# Nanobody mutations against a DUF2007 domain-containing protein

The target is a DUF2007 domain-containing protein from Bacillota.

Target sequence: MNCPECDSNLYDVNHPCPKCGLDLSRSAWVVIATITPPEDAVLESLIQSFGIPVRLIHSVGSVLGLAIGPLGEVKIAVPEQYAARVRQLLAAEAEERS

Starting nanobody, numbered sequentially: DVQLVESGGGSVQAGGSLRLSCAASGKTGSILTMGWFRQAPGKEREGVAAGIRVGGRTYYADSVKGRFTVSLDNAENTVYLQMNSLKPEDTALYYCAASQLILFSFSDEDEIDYWGQGTQVTVSS

Folding the sequences together gives this model.
């Protein structure tokens, strides 16, 4: 994946950028989607294919030992430095398919 | 930085049809979901229908499924709401709404970034 500040190749989010020192492990994460399974896995894979770190935030309550809830929604988050880029890439993907 | 302009509201008899349009202008490249909320007199504003630019997925409130159809024109940055088989309980102020998020459930106002001024729909019995 590429550093959003200097476009250097990054190994992962847990190591600072070797060129500019940006530390994504300390970045704020912003929500870019509220969706449901199984589309959460599809969107996660798509964002990862752009080389962008992604987290899934589950809003799940336990009912009788089951990990399900009436909400069932999953929030998809990326580091704030990637948020605008992710929105642009997703919008461009939609235009390509239409 | 984004403006939403609604049109197409009006009065019809029960069983009739109306088509709402909402055009987005300005910095629209970040918008991923567009759709409609409505507010009937004395009630809270509620989500009605939405289209998601990625994947072509749509959302509908249970009360309008099978009667309303939302569609997006990505080239014109315009969302439409075709309302068929209208009932008096569909009478409301209809708001265009847009979000920078992909939203599968278009019902939480806190997730909406831009609002239109609203267009009135009145359905008489």
């Amino acid at each position: 994946m590429n550093c959003p500040e200097c476009d250097s190749n990054l190994y992962d989010v847990n190591h600072p950028c070797p060129k500019c020192g940006l530390d994504l492990s300390r970045s704020a994460w912003v929500v870019i989607a509220t969706i449901t399974p199984p589309e959460d896995a599809v969107l996660e894979s798509l964002i990862q294919s752009f080389g962008i770190p992604v987290r899934l935030i589950h809003s799940v309550g336990s009912v009788l030992g089951l990990a399900i809830g009436p909400l069932g929604e999953v929030k998809i988050a990326v580091p704030e430095q990637y948020a605008a880029r992710v929105r642009q890439l997703l919008a461009a993907e939609a235009e390509e398919r239409s | 930085d984004v403006q939403l302009v609604e049109s197409g509201g009006g009065s019809v008899q029960a069983g009739g049809s109306l088509r709402l349009s909402c055009a987005a202008s300005g910095k629209t490249g970040s918008i991923l979901t567009m759709g409609w909320f409505r507010q009937a007199p004395g009630k809270e504003r509620e989500g009605v229908a939405a289209g998601i630019r990625v994947g072509g997925r749509t959302y509908y409130a249970d009360s309008v499924k099978g009667r309303f159809t939302v569609s997006l024109d990505n080239a014109e940055n315009t969302v439409y709401l075709q309302m068929n088989s209208l009932k008096p309980e569909d009478t409301a102020l209809y708001y265009c709404a847009a979000s920078q998020l992909i939203l599968f459930s278009f019902s939480d106002e806190d997730e909406i970034d831009y609002w239109g001024q609203g267009t009135q729909v009145t359905v008489s019995s």

All structures and binding outcomes here are predictions from computer models, not measurements.

## Ser30→Arg/Leu101→Phe

The first candidate changes Ser30 in CDR1 and Leu101 in CDR3. Neither has assignable contacts, since the starting nanobody has no reliable pose. The predicted affinity trails that of the starting design, which remains the running best. The pose is still uncertain, so contacts offer no explanation.

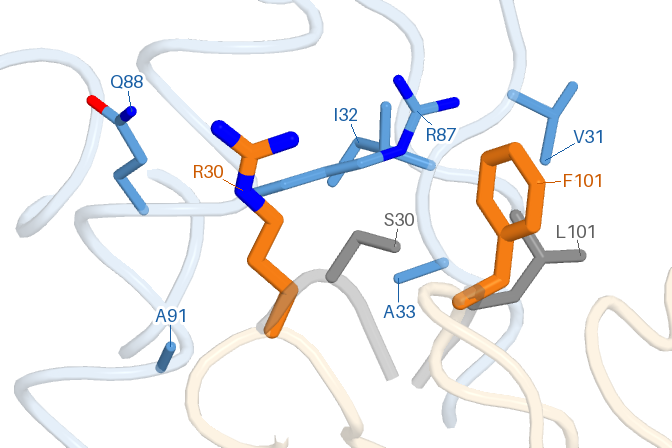
Ser30→Arg/Leu101→Phe near target Ile32 and Arg87, with old side chains gray, new ones orange and target residues blue. In every panel, a dashed line is a polar contact in that particular model; the text counts only contacts that most of the models share.

## Leu32→Arg/Leu101→Thr

Two leucines without known partners, in CDR1 and CDR3, become polar. Predicted binding is worse than that of the running best. Again no dependable pose emerges to suggest why.

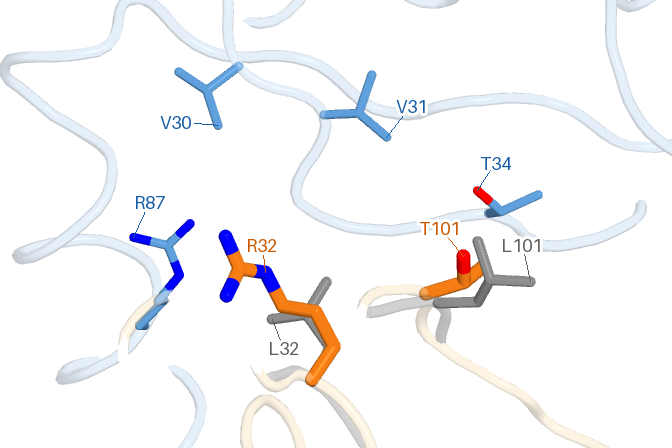
Leu32→Arg/Leu101→Thr near target Val31, Thr34 and Arg87, with the old binder overlaid on the new pose.

## Gly55→Phe

Gly55 in CDR2 has neither a side chain nor established contacts. With phenylalanine there, predicted binding improves greatly, and this candidate becomes the running best.

The nanobody now has a well-defined pose, with Phe55 against the target's helical residues Glu39, Val42 and Leu43. The ring probably anchors the loop by covering nonpolar surface that glycine cannot.

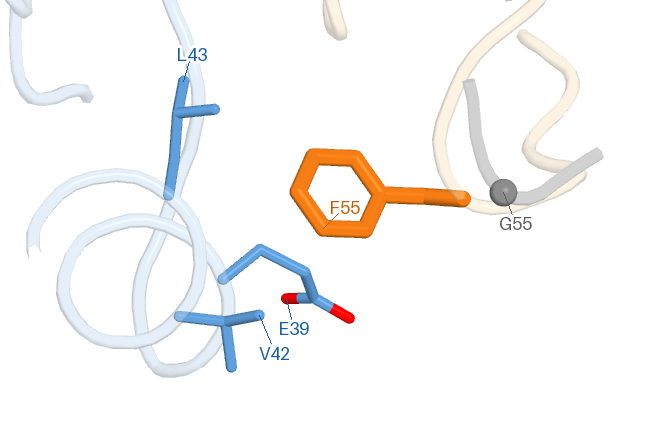
Gly55→Phe beside target Glu39, Val42 and Leu43.

## Leu32→Phe/Leu103→Asn

Leu32 rests on the target's Leu90 and Ala91, while Leu103 in CDR3 only grazes target Thr34. In this variant, the binder's modelled hold is weaker.

Phe32 adds contact with target Arg87, and Asn103 stays peripheral. However, binder Ile102 leaves target Ile35 and Leu43, and binder Glu111 loses its hydrogen bond to Thr34. Either mutation may have unsettled CDR3.

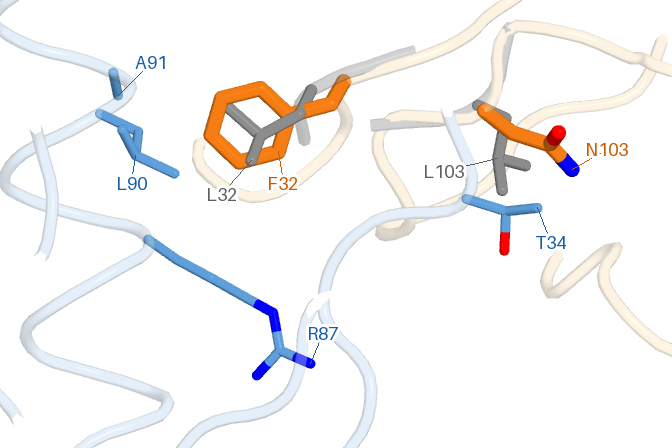
Leu32→Phe/Leu103→Asn with target Thr34, Arg87, Leu90 and Ala91.

## Gly29→Leu/Phe104→Asn

Gly29 in CDR1 skims the target's Arg87, Gln88 and Ala91. Phe104 in CDR3 bonds backbone to backbone with target Thr34 and lies against Ile35, Thr36 and Glu39. The predicted strength of binding shrinks sharply.

Leu29 remains marginal. Asn104 keeps the backbone bond and Ile35 but gives up Thr36 and Glu39. Despite new contacts with target Arg87, salt bridges to target Glu95 and Lys75 disappear. Removing the ring is a plausible cause, though it is not tested alone.

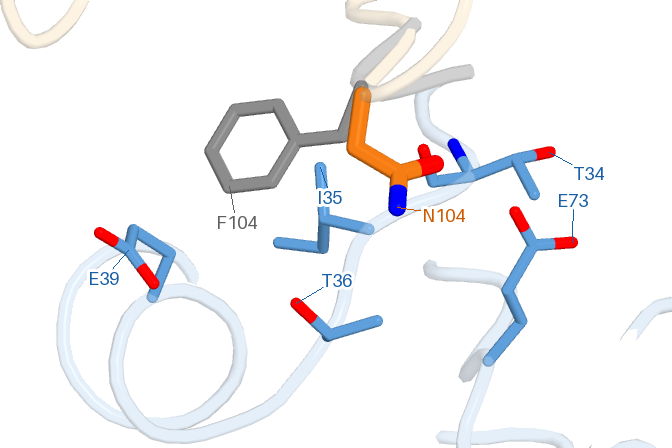
Phe104→Asn beside target Thr34, Ile35, Thr36 and Glu39.

## Arg53→Thr/Leu101→Gln

Arg53 in CDR2 forms a salt bridge with the target's Glu95, and Leu101 leans on target Ile32. The predicted affinity exceeds that of the running best, and both mutations are carried forward.

Thr53 merely brushes target Ala94. Gln101 packs along the target's Val31 and Ile32 and hydrogen-bonds to Thr34, while binder Leu32 and Gln100 gain contacts with Arg87. Glutamine seems suited to this strand, offering both methylene groups and a polar tip, but the credit belongs to the pair. The gain comes despite losing the salt bridge and a few other contacts, including that of Phe55 with target Leu43.

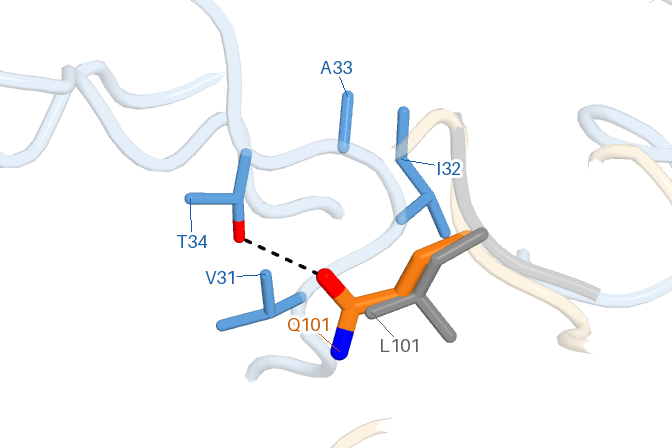
Leu101→Gln along target Val31, Ile32, Ala33 and Thr34.

## Gly29→Arg

Gly29, still only skirting the target's Arg87, Gln88 and Ala91, becomes arginine. Predicted binding is on par with that of the running best, which is retained.

Arg29 scarcely reaches the target, and binder Leu32 slips off target Leu90. The long side chain probably stays mostly in solvent.

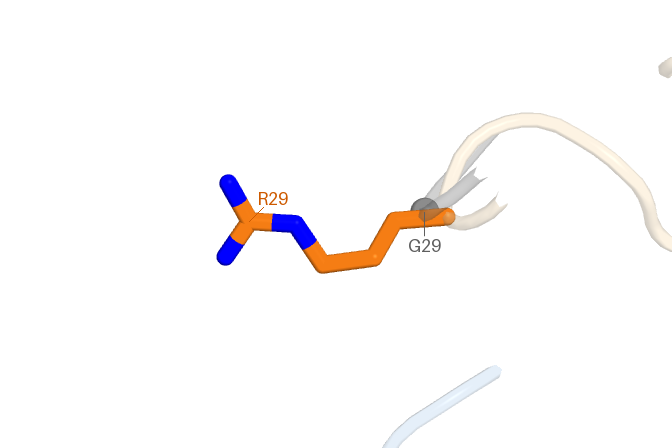
Gly29→Arg, with no target residue near enough to be drawn.

## Gly29→Trp/Phe55→Tyr/Ile102→Phe

This candidate alters the peripheral Gly29, Phe55 on the target's Glu39 and Val42, and Ile102 in CDR3. Ile102 makes backbone hydrogen bonds with target Ile32 and Thr34 and nestles against Ala33, Ile35 and Leu43. Predicted binding worsens greatly.

No reliable pose remains. Enlarging two central side chains may crowd the interface, but the three mutations cannot be judged separately.

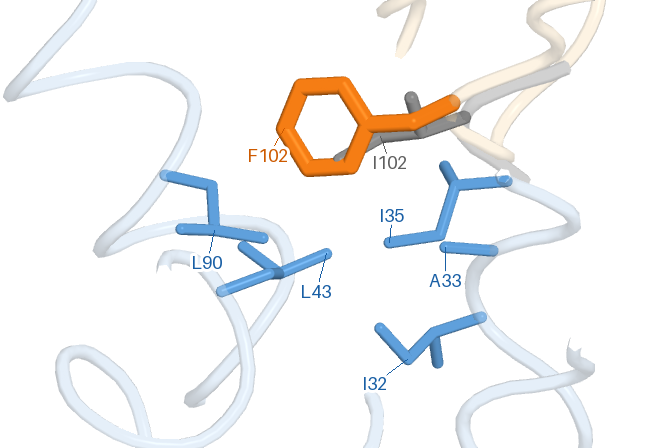
Ile102→Phe among target Ala33, Ile35, Leu43 and Leu90.

## Arg57→His/Phe104→Tyr

Arg57 in CDR2 forms a salt bridge with the target's Glu39, and Phe104 packs against that glutamate and Ile35. The binder's modelled hold is weaker in this variant.

His57 finds no lasting partner. Tyr104 keeps the old contacts and adds target Thr36, while binder Phe55 regains Leu43. Histidine, shorter and mostly uncharged, probably cannot replace the ion pair, although the tyrosine may also contribute.

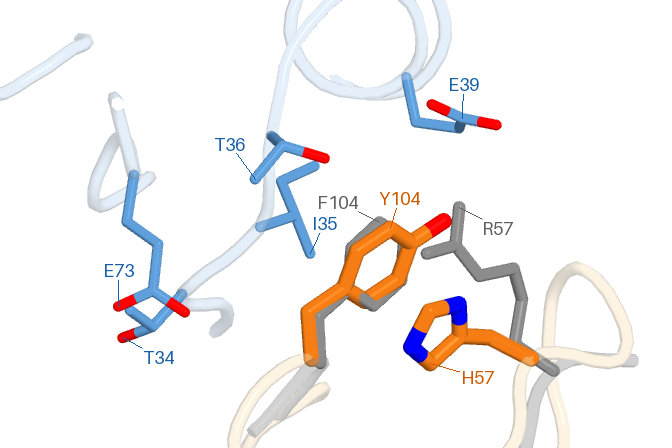
Arg57→His/Phe104→Tyr around target Ile35, Thr36 and Glu39.

## Phe55→Ile

Here the only change is to Phe55, which covers the target's Glu39 and Val42. The computed strength of binding shrinks sharply.

Ile55 leaves that helix and just grazes target Arg97. Binder Leu32 loses its packing on Arg87, Leu90 and Ala91, and binder Glu111 comes near the like-charged target Glu73. Hydrophobicity alone appears insufficient: the reach and flat face of phenylalanine probably steady the whole pose.

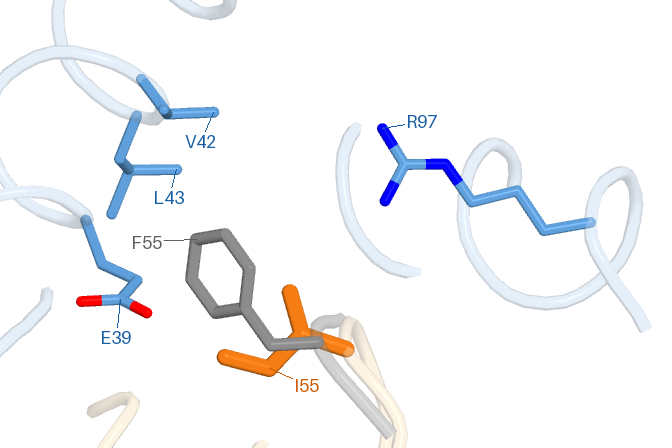
Phe55→Ile with target Glu39, Val42, Leu43 and Arg97.

## Val54→Ile/Ile102→Phe/Phe104→Tyr

Val54 in CDR2 touches the target's Leu90, Ile102 sits against Ala33, Ile35 and Leu43, and Phe104 against Ile35 and Glu39. The predicted affinity trails that of the running best.

Ile54 shifts to target Ala94, and Tyr104 again adds Thr36. Phe102 keeps its backbone bonds but trades Ile35 and Leu43 for Leu90, which binder Leu32 no longer contacts. The ring may fit poorly where isoleucine sat, consistent with the earlier Phe102 candidate, though neither isolates it.

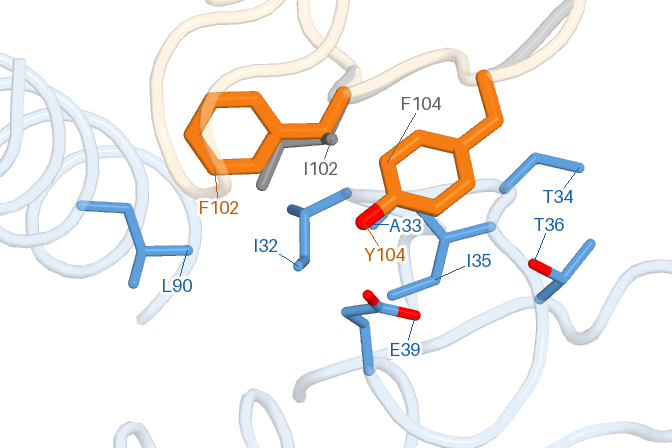
Ile102→Phe/Phe104→Tyr with target Ala33, Ile35, Thr36, Glu39 and Leu90.

## Gly29→Arg/Ser105→Asp

Both residues lie at the margin, Gly29 by the target's Arg87, Gln88 and Ala91, and Ser105 in CDR3 by target Glu73. Predicted binding is about level with that of the running best, and neither mutation is kept.

Arg29 only brushes Arg87. Asp105 places a negative charge near Glu73 at no evident cost, perhaps because water screens the repulsion.

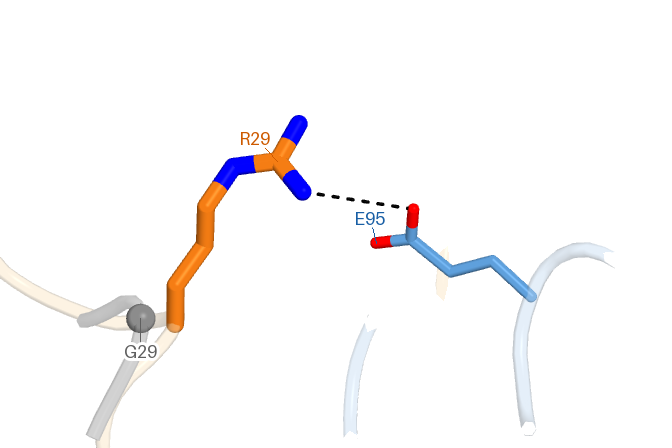
Gly29→Arg, shown with target Glu95.

## Gly29→Tyr

Tyrosine replaces Gly29 and its glancing contacts with the target's Arg87, Gln88 and Ala91. Predicted binding holds, and the running best stands.

Tyr29 does settle against Gln88, but covering an exposed polar side chain probably earns little.

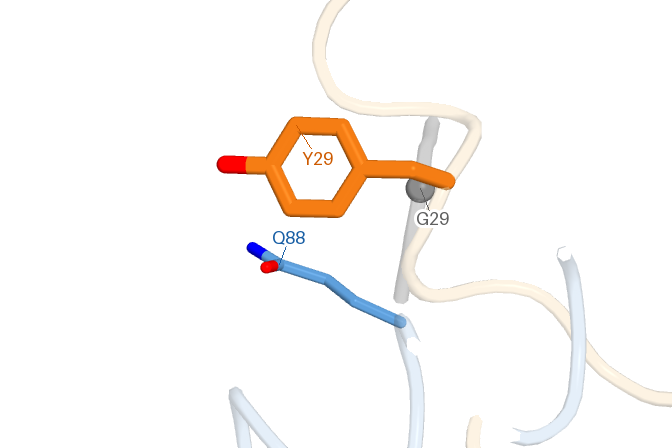
Gly29→Tyr beside target Gln88.

## Gly29→Asn/Val54→Leu/Gln100→Leu

Alongside the peripheral Gly29, this candidate changes Val54, on the target's Leu90, and Gln100 in CDR3, which lies along target Arg87 and hydrogen-bonds to it through the backbone. The binder's modelled hold is stronger, making this the running best.

Asn29 meets target Gln88, Leu54 moves onto Glu93 and Ala94, and Leu100 preserves both interactions with Arg87. Binder Ser30 and Thr53 now pack against Arg87 and Ala94 respectively, and framework Asn74 hydrogen-bonds to target Ser98. Together the mutations seem to seat the nanobody more fully along the target's C-terminal helix.

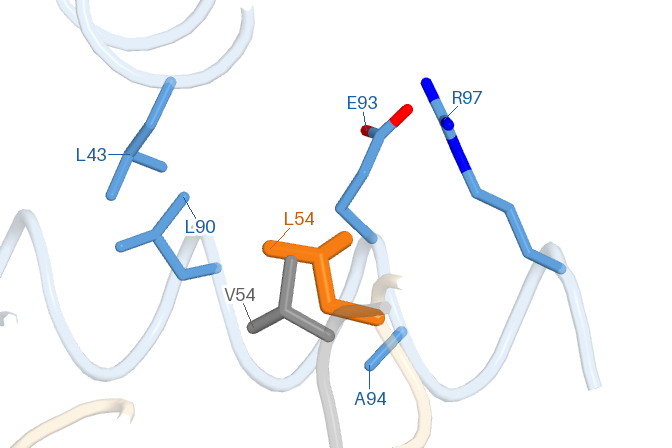
Val54→Leu near target Leu90, Glu93 and Ala94.

## Asn29→Asp/Leu100→Phe/Phe104→Tyr

Asn29 rests on the target's Gln88, Leu100 on Arg87, and Phe104 on Ile35 and Glu39. The predicted strength of binding shrinks.

Asp29 gains a hydrogen bond to Gln88, and Tyr104 reaches Thr36. Phe100 still touches Arg87 but loses the backbone bond, and binder Thr53 leaves target Ala94. These losses may outweigh the gains, with no single mutation clearly responsible.

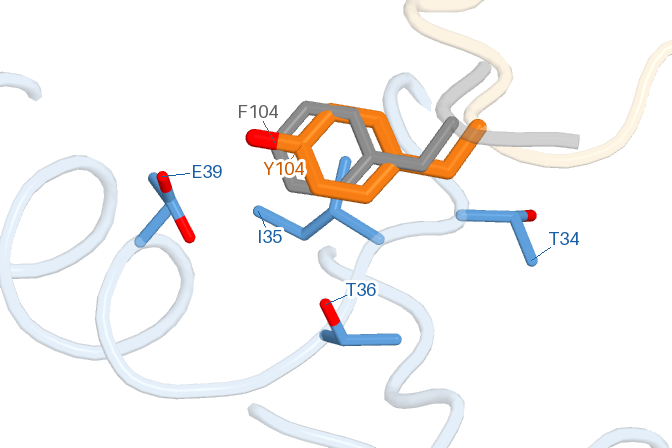
Phe104→Tyr beside target Thr34, Ile35, Thr36 and Glu39.

## Asn29→Phe/Leu54→Tyr/Leu100→Phe

Aromatic residues replace Asn29 on the target's Gln88, Leu54 on Glu93 and Ala94, and Leu100 on Arg87. The predicted affinity falls below that of the running best.

Phe29 and Phe100 keep the old contacts, this time including the backbone bond. Tyr54 adds target Leu46 and Arg97, with a backbone hydrogen bond to the latter. Yet binder Leu32, Thr53 and Asn74 lose target Ala91, Ala94 and Ser98 respectively. The added bulk may push neighboring residues off the helix.

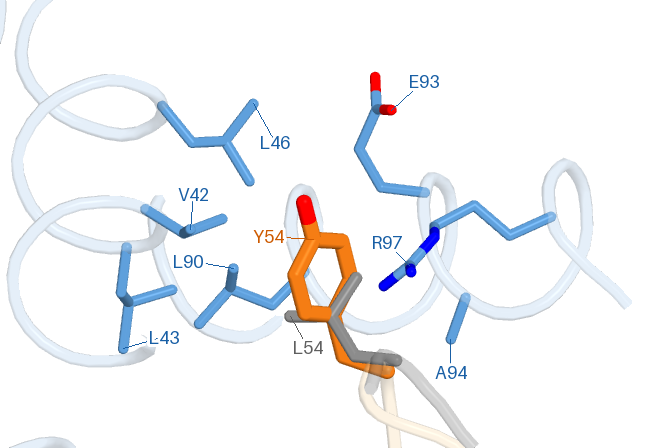
Leu54→Tyr among target Leu46, Glu93, Ala94 and Arg97.

## The resulting design

The best design overall carries Gly29→Asn/Arg53→Thr/Val54→Leu/Gly55→Phe/Gln100→Leu/Leu101→Gln. It has a well-defined modelled interface and is predicted to bind far better than the starting nanobody.

Final sequence: DVQLVESGGGSVQAGGSLRLSCAASGKTNSILTMGWFRQAPGKEREGVAAGITLFGRTYYADSVKGRFTVSLDNAENTVYLQMNSLKPEDTALYYCAASLQILFSFSDEDEIDYWGQGTQVTVSS

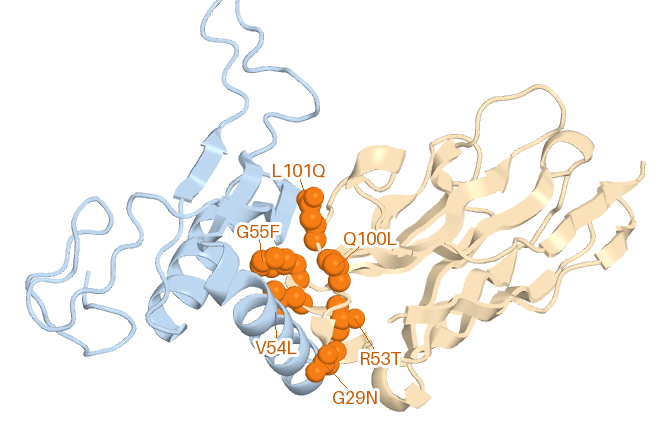
The final complex, with the target pale blue, the binder pale orange and the side chains that differ from the start as orange spheres.

## What this target wants from a binder

The predictions most clearly favor phenylalanine at binder position 55, against the target's Glu39 and Val42. Glycine and isoleucine each fare far worse there.

They also favor a CDR3 that pairs with the target's strand at Ile32 and Thr34, through the backbones of Ile102 and Phe104. In the best design, these positions supply a branched aliphatic side chain and a ring, and Gln101 adds a hydrogen bond to Thr34. Binder Arg57 and Glu111 provide opposite charges for target Glu39 and Lys75.

Along the target's C-terminal helix, the preferred combination is of moderate size: leucines at binder positions 32, 54 and 100, with threonine at 53. Position 29 tolerates arginine or tyrosine without benefit.

The predictions discourage candidates that put rings at binder positions 32, 54, 100 or 102, replace Phe104 with asparagine or tyrosine, or remove Arg57, although each of these was tested only alongside other mutations. Extra contacts at one residue are a poor guide when its neighbors lose theirs.